Designing a minibinder against a stress-response A/B barrel domain

This site asks a binder to cover exposed hydrophobic side chains while accommodating the acidic and basic ones scattered among them, across helices, loops and strands. The target is a stress-response A/B barrel domain-containing protein from Chaetomiaceae, possibly just one domain of it, and the binder is a helical protein of 71 residues. Every structure and effect described here comes from computational prediction, not measurement.

Target sequence: MPRCIHRETFFKVPDQEGVQKLLEAYRVLEKNQNRNGKPYILNLRAEQVLDDPRSKGYTVMAKMTFRDREDMQYFDGWCEAHETLKKTAMEVTTERPLVIGFKGEEMADIPPAERAEEGSAKTRTNSTDSITGP

Starting binder: GKAERQRLIDVLFAELVKAMRKHRRKSSDPEIIAANVTRDFAGVVEALGLSGKQRRTAATVLTRFLQMQNI

Modelled complex:
């Protein structure tokens, strides 16, 4: 069973207005993200980083999970909803974000959004998709 | 002003997205893709007849766009 991929991205956004704009852009990404009309990003979340000098100026963190490398590559290069986020990030950041990926659990152990469609646990638009398609 | 600069950025970003998708269909090598996108973008800048100030904005947009491609 292939393991999922976790992705964390950290941004240096100097202005609080920019922080709020980027956080809102991630909410829009969660709402609109799709591959062939179906949500494919699992557990997407973005937060403001706590004010701590050990954070080295990073102010926004985003985390997300992909079933496999193919979905992550789609996110990187082909996802239209992600392009909208990239535009906002370009406008509010001062330098290249830090991007960290690592392997997570086997997919059978993750309660993905596709499984939530059976239980109505979320208000996302992808409640009818039990397969991690596009 | 601020609104005019934003309209320019929006146009330039859209052209960069279009160029990026075109070249990703032709190559999987990130450096080749970036070089081809940069060349296409230079053509867009020339076609738009941008001023010196606008060209500096375009250069910044290109640099930032490439930085954001894997976030």
């Amino acid at each position: 069973m292939p393991r999922c991929i976790h992705r964390e991205t950290f941004f240096k956004v100097p202005d609080q207005e920019g922080v709020q704009k980027l956080l809102e852009a991630y909410r829009v990404l969660e709402k609109n993200q799709n591959r062939n009309g179906k949500p494919y990003i699992l557990n997407l979340r973005a937060e403001q980083v706590l004010d701590d000098p050990r954070s080295k100026g990073y102010t926004v963190m985003a985390k997300m999970t992909f079933r496999d490398r193919e979905d992550m590559q789609y996110f990187d290069g082909w996802c239209e909803a992600h392009e909208t986020l990239k535009k906002t990030a370009m406008e509010v950041t001062t330098e290249r974000p830090l991007v960290i990926g690592f392997k997570g659990e086997e997919m059978a152990d993750i309660p993905p959004a596709e499984r939530a469609e059976e239980g109505s646990a979320k208000t996302r638009t992808n409640s009818t998709d039990s397969i991690t398609g596009p | 002003g601020k609104a005019e600069r934003q309209r320019l950025i929006d146009v330039l970003f859209a052209e960069l997205v279009k160029a990026m998708r075109k070249h990703r269909r032709k190559s999987s090598d990130p450096e080749i893709i970036a070089a081809n996108v940069t060349r296409d973008f230079a053509g867009v800048v020339e076609a738009l007849g941008l001023s010196g100030k606008q060209r500096r904005t375009a250069a910044t947009v290109l640099t930032r766009f490439l930085q954001m491609q894997n976030i």

Initially, the binder's helix 1 runs along the target's helical surface from G77 to E91. Its helix 3 lies against the target's M90 and the loop from T93 to P97, and its tail reaches the strand bearing R7, T9 and F11. Each step mutates the best design so far, the incumbent, and is compared with it.

Step 1 introduces R21I and Q69V, and the modelled interaction gets much weaker. The binder's R21 packs against the target's W78 and E80 and forms a salt bridge with E80, which isoleucine cannot do. Q69, in helix 3, hydrogen-bonds to the target's K86 through its backbone. Valine keeps that backbone but is less suited to a helix. The variant cannot be placed reliably on the target, so these explanations are inferences, and the starting design stays.

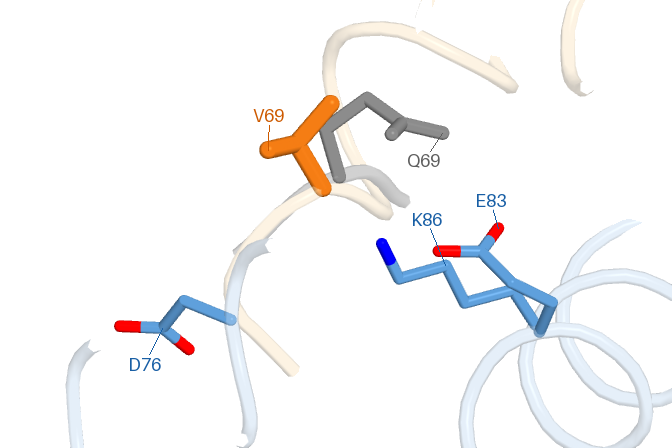
Q69V beside the target's D76, E83 and K86, with the old side chain gray, the new one orange and target residues blue. Dashes in these pictures mark polar contacts in a single prediction; the discussion ignores those that don't recur across predictions.

Step 2, Q67E, leaves predicted binding about the same. Both glutamine and glutamate at this helix 3 position pack against the target's R96. An acid beside an arginine looks attractive, but no salt bridge appears, and the mutation is not kept.

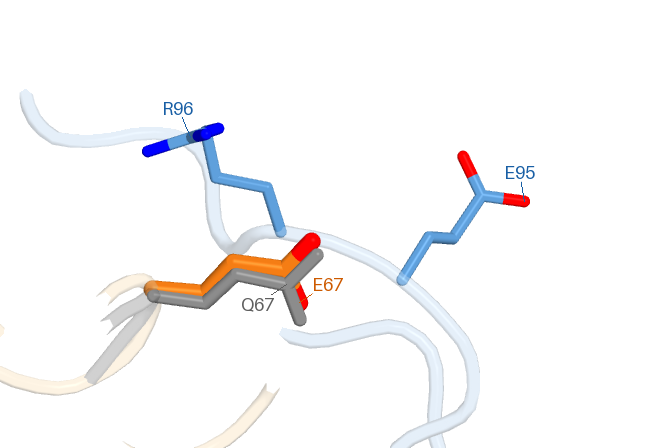
Q67E with the target's E95 and R96.

Step 3 combines R24K with F65V and is predicted to weaken binding. The binder's R24 lies against the target's G77 and W78 and hydrogen-bonds to the G77 backbone, while F65 only grazes the target's M90. Lysine retains the charge but lacks arginine's flat guanidinium group, and valine removes bulk that may support the binder's core. Either could matter. The variant's placement is uncertain, and it is dropped.

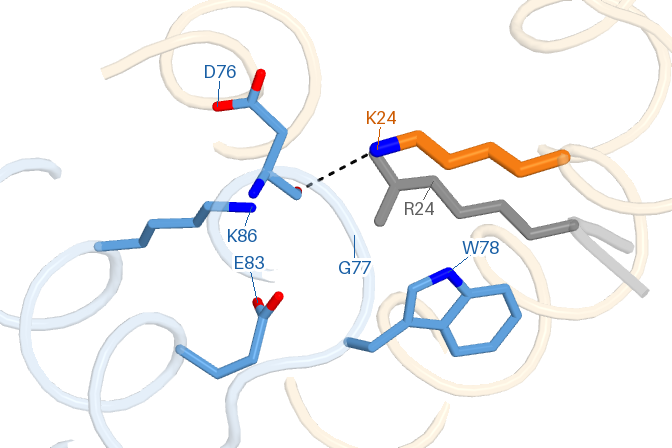
R24K near the target's D76, G77, W78, E83 and K86.

With R24Q and R64F in step 4, the modelled interaction gets far weaker. The binder's R64 packs against the target's M90 and T94 and hydrogen-bonds to T93, including its backbone. Phenylalanine offers packing surface but no hydrogen-bond donor, and glutamine at 24 has less reach than arginine. No dependable complex emerges to show which loss matters more, and neither mutation is retained.

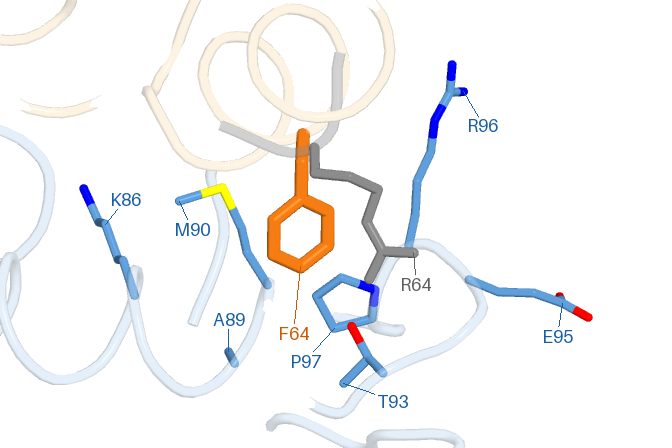
R64F amid the target's K86, A89, M90, T93, E95, R96 and P97.

Step 5, R21N with R24E, is predicted to weaken binding greatly. Glutamate at 24 would remove the like-charge pairing with the target's K86, but it also brings an acid toward a patch containing D76, E80 and E83. Meanwhile, asparagine at 21 cannot form the E80 salt bridge. Giving up both long cationic side chains beside the target's W78 plausibly explains the result, although the binding geometry is unresolved. The incumbent stands.

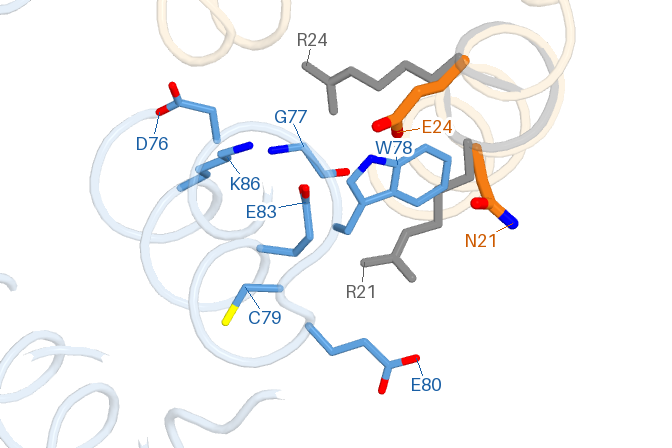
R24E and R21N, with the variant laid onto the earlier design's pose, near the target's D76, G77, W78, C79, E80, E83 and K86.

In step 6, D10Q and R64H make the modelled interaction much weaker. The binder's D10, in helix 1, forms a salt bridge with the target's K87 while sitting near the like-charged E91. Glutamine removes both the attraction and the repulsion. Histidine at 64 is shorter than arginine and may fall short of the target's T93. With no trustworthy bound arrangement, the causes cannot be separated, and the pair is discarded.

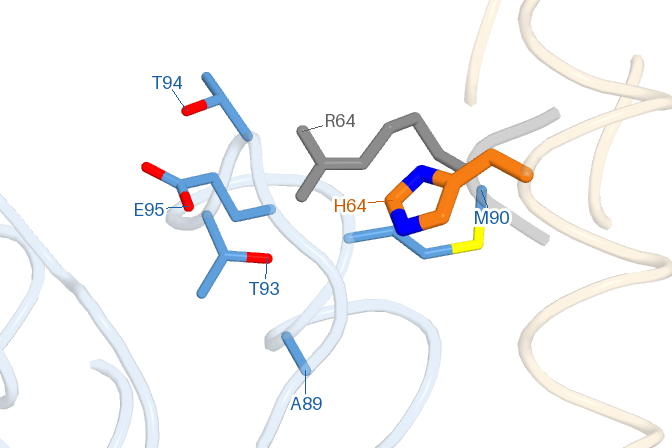
R64H beside the target's A89, M90, T93, T94 and E95.

Step 7 makes F13W and R64N, which together are predicted to weaken binding. The binder's F13 rests on the target's K87 and M90, where a larger ring might not fit. Asparagine at 64 can donate hydrogen bonds but lacks the length that arginine lays against M90. This variant also has no well-defined position on the target and is set aside. Each replacement of R64 has accompanied a loss, though always with a second mutation.

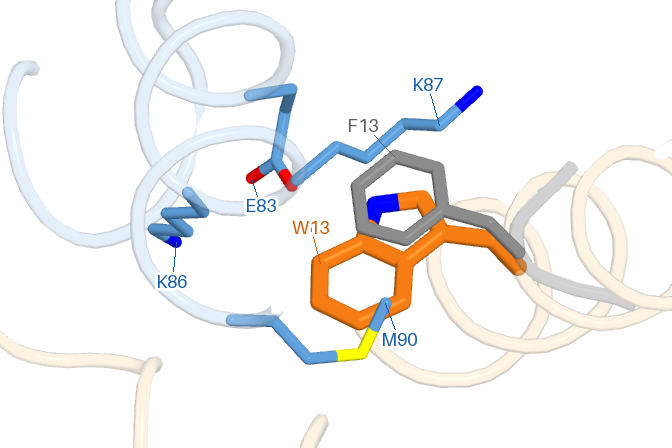
F13W with the target's E83, K86, K87 and M90.

Step 8 tests R21I alone, and the modelled interaction gets weaker. Isoleucine makes no lasting contact with the target, so the E80 salt bridge and the W78 packing both disappear. A short hydrophobic side chain appears to lack the reach and charge this position needs, and R21 stays. The larger loss in step 1 suggests that Q69V adds a cost of its own in that pairing.

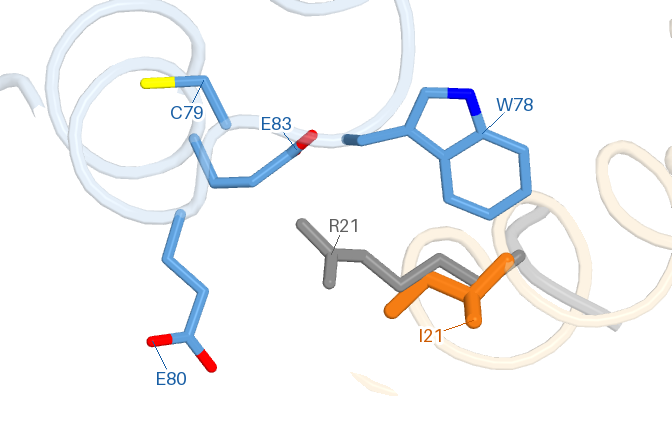
R21I near the target's W78, C79, E80 and E83.

For step 9, L66K and N70G, the modelled interaction is essentially unchanged. Position 66 stays off the interface, and the tail loses its backbone hydrogen bond from position 70 to the target's R7. The binder's Q69 trades its backbone bond to K86 for packing on K86 and a hydrogen bond to E83. Its R24 loses the G77 bond but also its closeness to K86. These shifts may offset one another, and the incumbent remains.

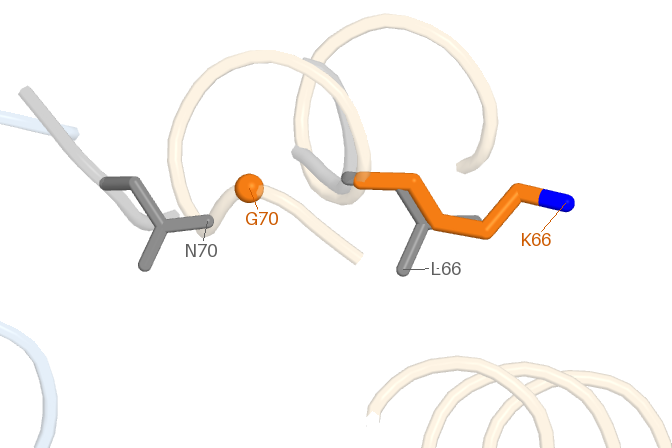
N70G and L66K, with the old binder laid onto the new pose and no target residue close enough to be drawn.

Step 10, Q67L, is predicted to strengthen binding. Leucine packs on the target's R96 as glutamine does, and the neighbouring binder residue M68 gains packing on T93. Given the neutral result with glutamate, the likely lesson is that this position benefits from nonpolar contact with the arginine's carbon chain more than from an opposite charge. Elsewhere, the binder's Q6 and R24 lose their hydrogen bonds to E91 and G77, and its D10 is no longer close to E91. This variant becomes the incumbent.

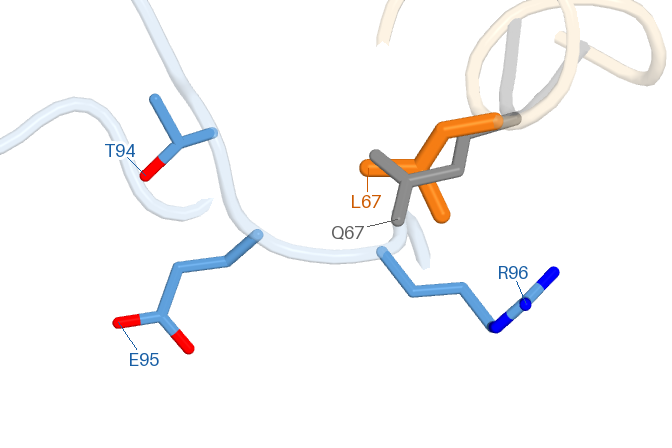
Q67L with the target's T94, E95 and R96.

When step 11 adds A34F and N70G, the modelled interaction gets stronger. Position 34, in helix 2, has no persistent target contact with either side chain. Glycine at 70 keeps the backbone bond to the target's R7, so that bond does not require asparagine. The binder's Q69 and I71 lose their backbone bonds to K86 and T9. The contacts do not explain the gain, which might reflect internal packing or a freer tail. Both mutations carry forward.

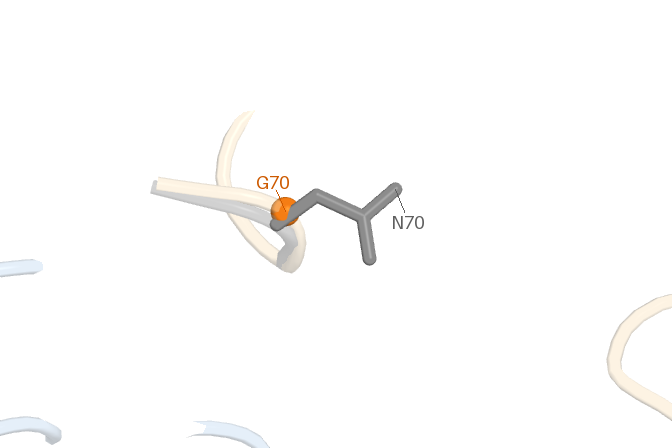
N70G, with no target residue near enough to be shown.

Step 12 brings A19I and P30E, and predicted binding strengthens again. Neither position engages the target before or after, so the interface offers no explanation. Isoleucine might improve packing around helix 1, and glutamate might suit the start of helix 2, but neither is tested alone. The pair joins the incumbent.

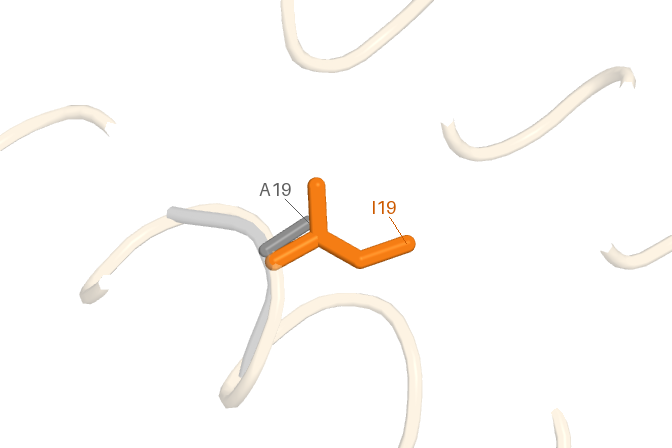
A19I, with no target residue within drawing range.

I32V and K53E, in step 13, make little difference to the modelled interaction. These positions, in helices 2 and 3, remain clear of the target, which is consistent with tolerating a smaller side chain and a reversed charge. Neither is adopted.

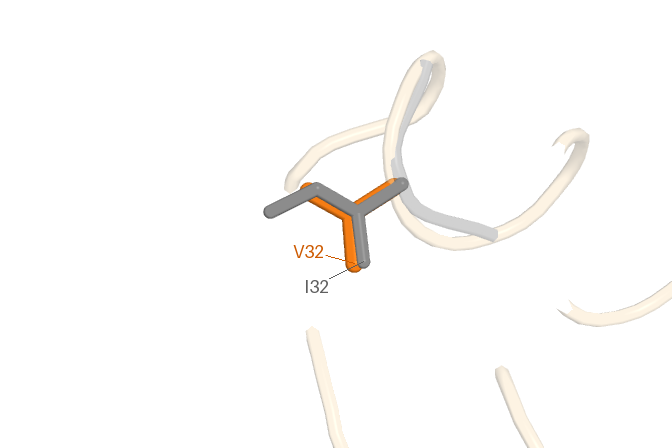
I32V, with no target residue close enough to appear.

Step 14 introduces G1S and A14P and is predicted to strengthen binding. Neither residue makes steady contact with the target, but nearby parts of helix 1 gain some. The binder's Q6 recovers its hydrogen bond to the target's E91 and packs against it, and I9 now packs on M90. Proline usually disrupts helices, and here a bend might bring the first turns closer to the target, though its effect cannot be separated from that of G1S. Both are kept.

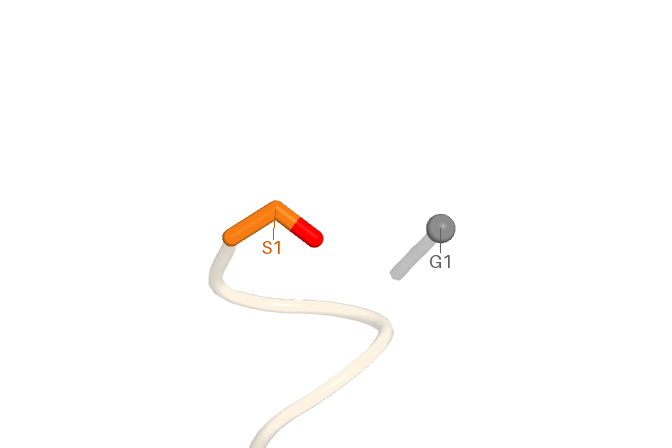
G1S, with the old binder laid onto the new pose and no target residue near enough to be drawn.

In step 15, D10N and R21H weaken the modelled interaction. Asparagine at 10 escapes the repulsion from the target's E91, which has returned in the incumbent, but makes a hydrogen bond to K87 in place of a salt bridge. Histidine at 21 still packs on W78 and exchanges a hydrogen bond to the W78 backbone for one to the G77 backbone, but loses the E80 salt bridge. Neutral hydrogen bonds seem not to replace the charge pairs, and the incumbent holds.

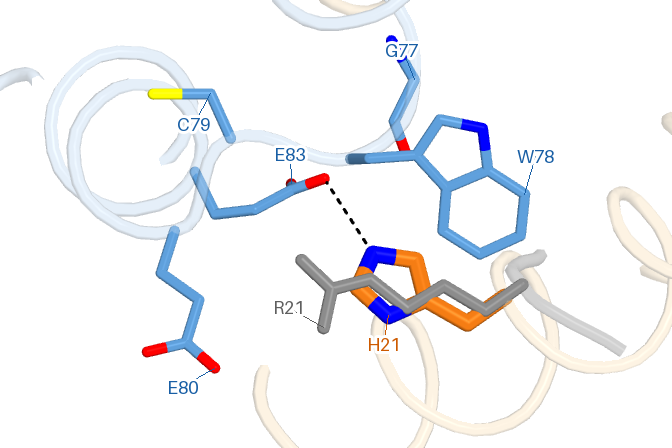
R21H beside the target's G77, W78, C79, E80 and E83.

Step 16, R56E, has no appreciable effect on predicted binding. Neither side chain at this helix 3 position maintains contact with the target, which probably explains why reversing the charge matters so little. The mutation is not kept.

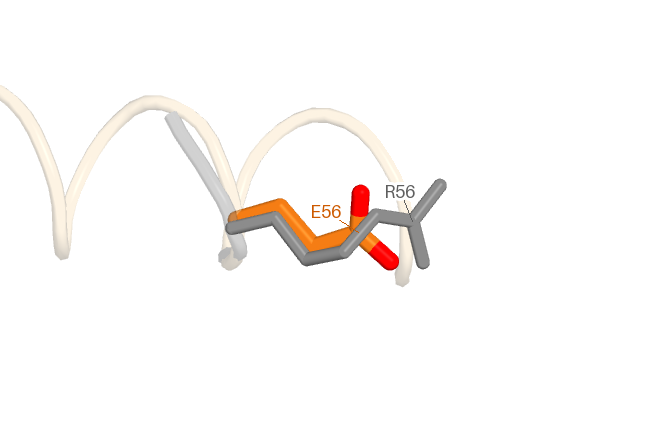
R56E, with no target residue close enough to be shown.

The best design overall comes from step 14 and carries G1S, A14P, A19I, P30E, A34F, Q67L and N70G. It is predicted to bind far more strongly than the starting design, and its interface is modelled with confidence.

Final binder: SKAERQRLIDVLFPELVKIMRKHRRKSSDEEIIFANVTRDFAGVVEALGLSGKQRRTAATVLTRFLLMQGI

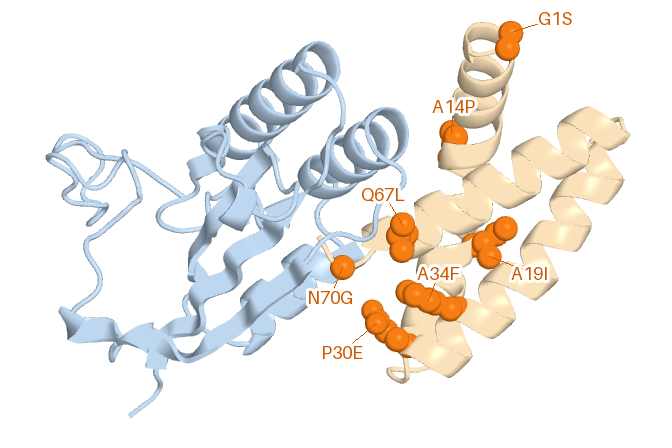
The whole final complex, with the target pale blue, the binder pale orange and the side chains that differ from the start as orange spheres.

The predictions favor a binder that covers the target's M90 and the adjacent loop with nonpolar surface. The binder's I9, F13, F65 and M68 gather around M90, leucine at 67 lies against R96, and I71 packs among T9, F11, L85, K86 and P97. Of these, only position 67 is tested alone, and there leucine outperforms glutamine while glutamate adds nothing.

Around that patch, the predictions favor long or charge-matched side chains. The clearest case is arginine at binder position 21, which packs on the target's W78 and pairs with E80. Arginines at 24, against G77 and W78, and at 64, against M90 and T94, also look worth keeping, as does aspartate at 10 opposite K87, though that evidence comes from paired mutations. Avoid shortening these arginines or neutralizing the salt bridges, even to relieve a nearby like charge. Several gains come from residues that make no steady contact with the target, so the positions supporting the helices and tail also deserve exploration.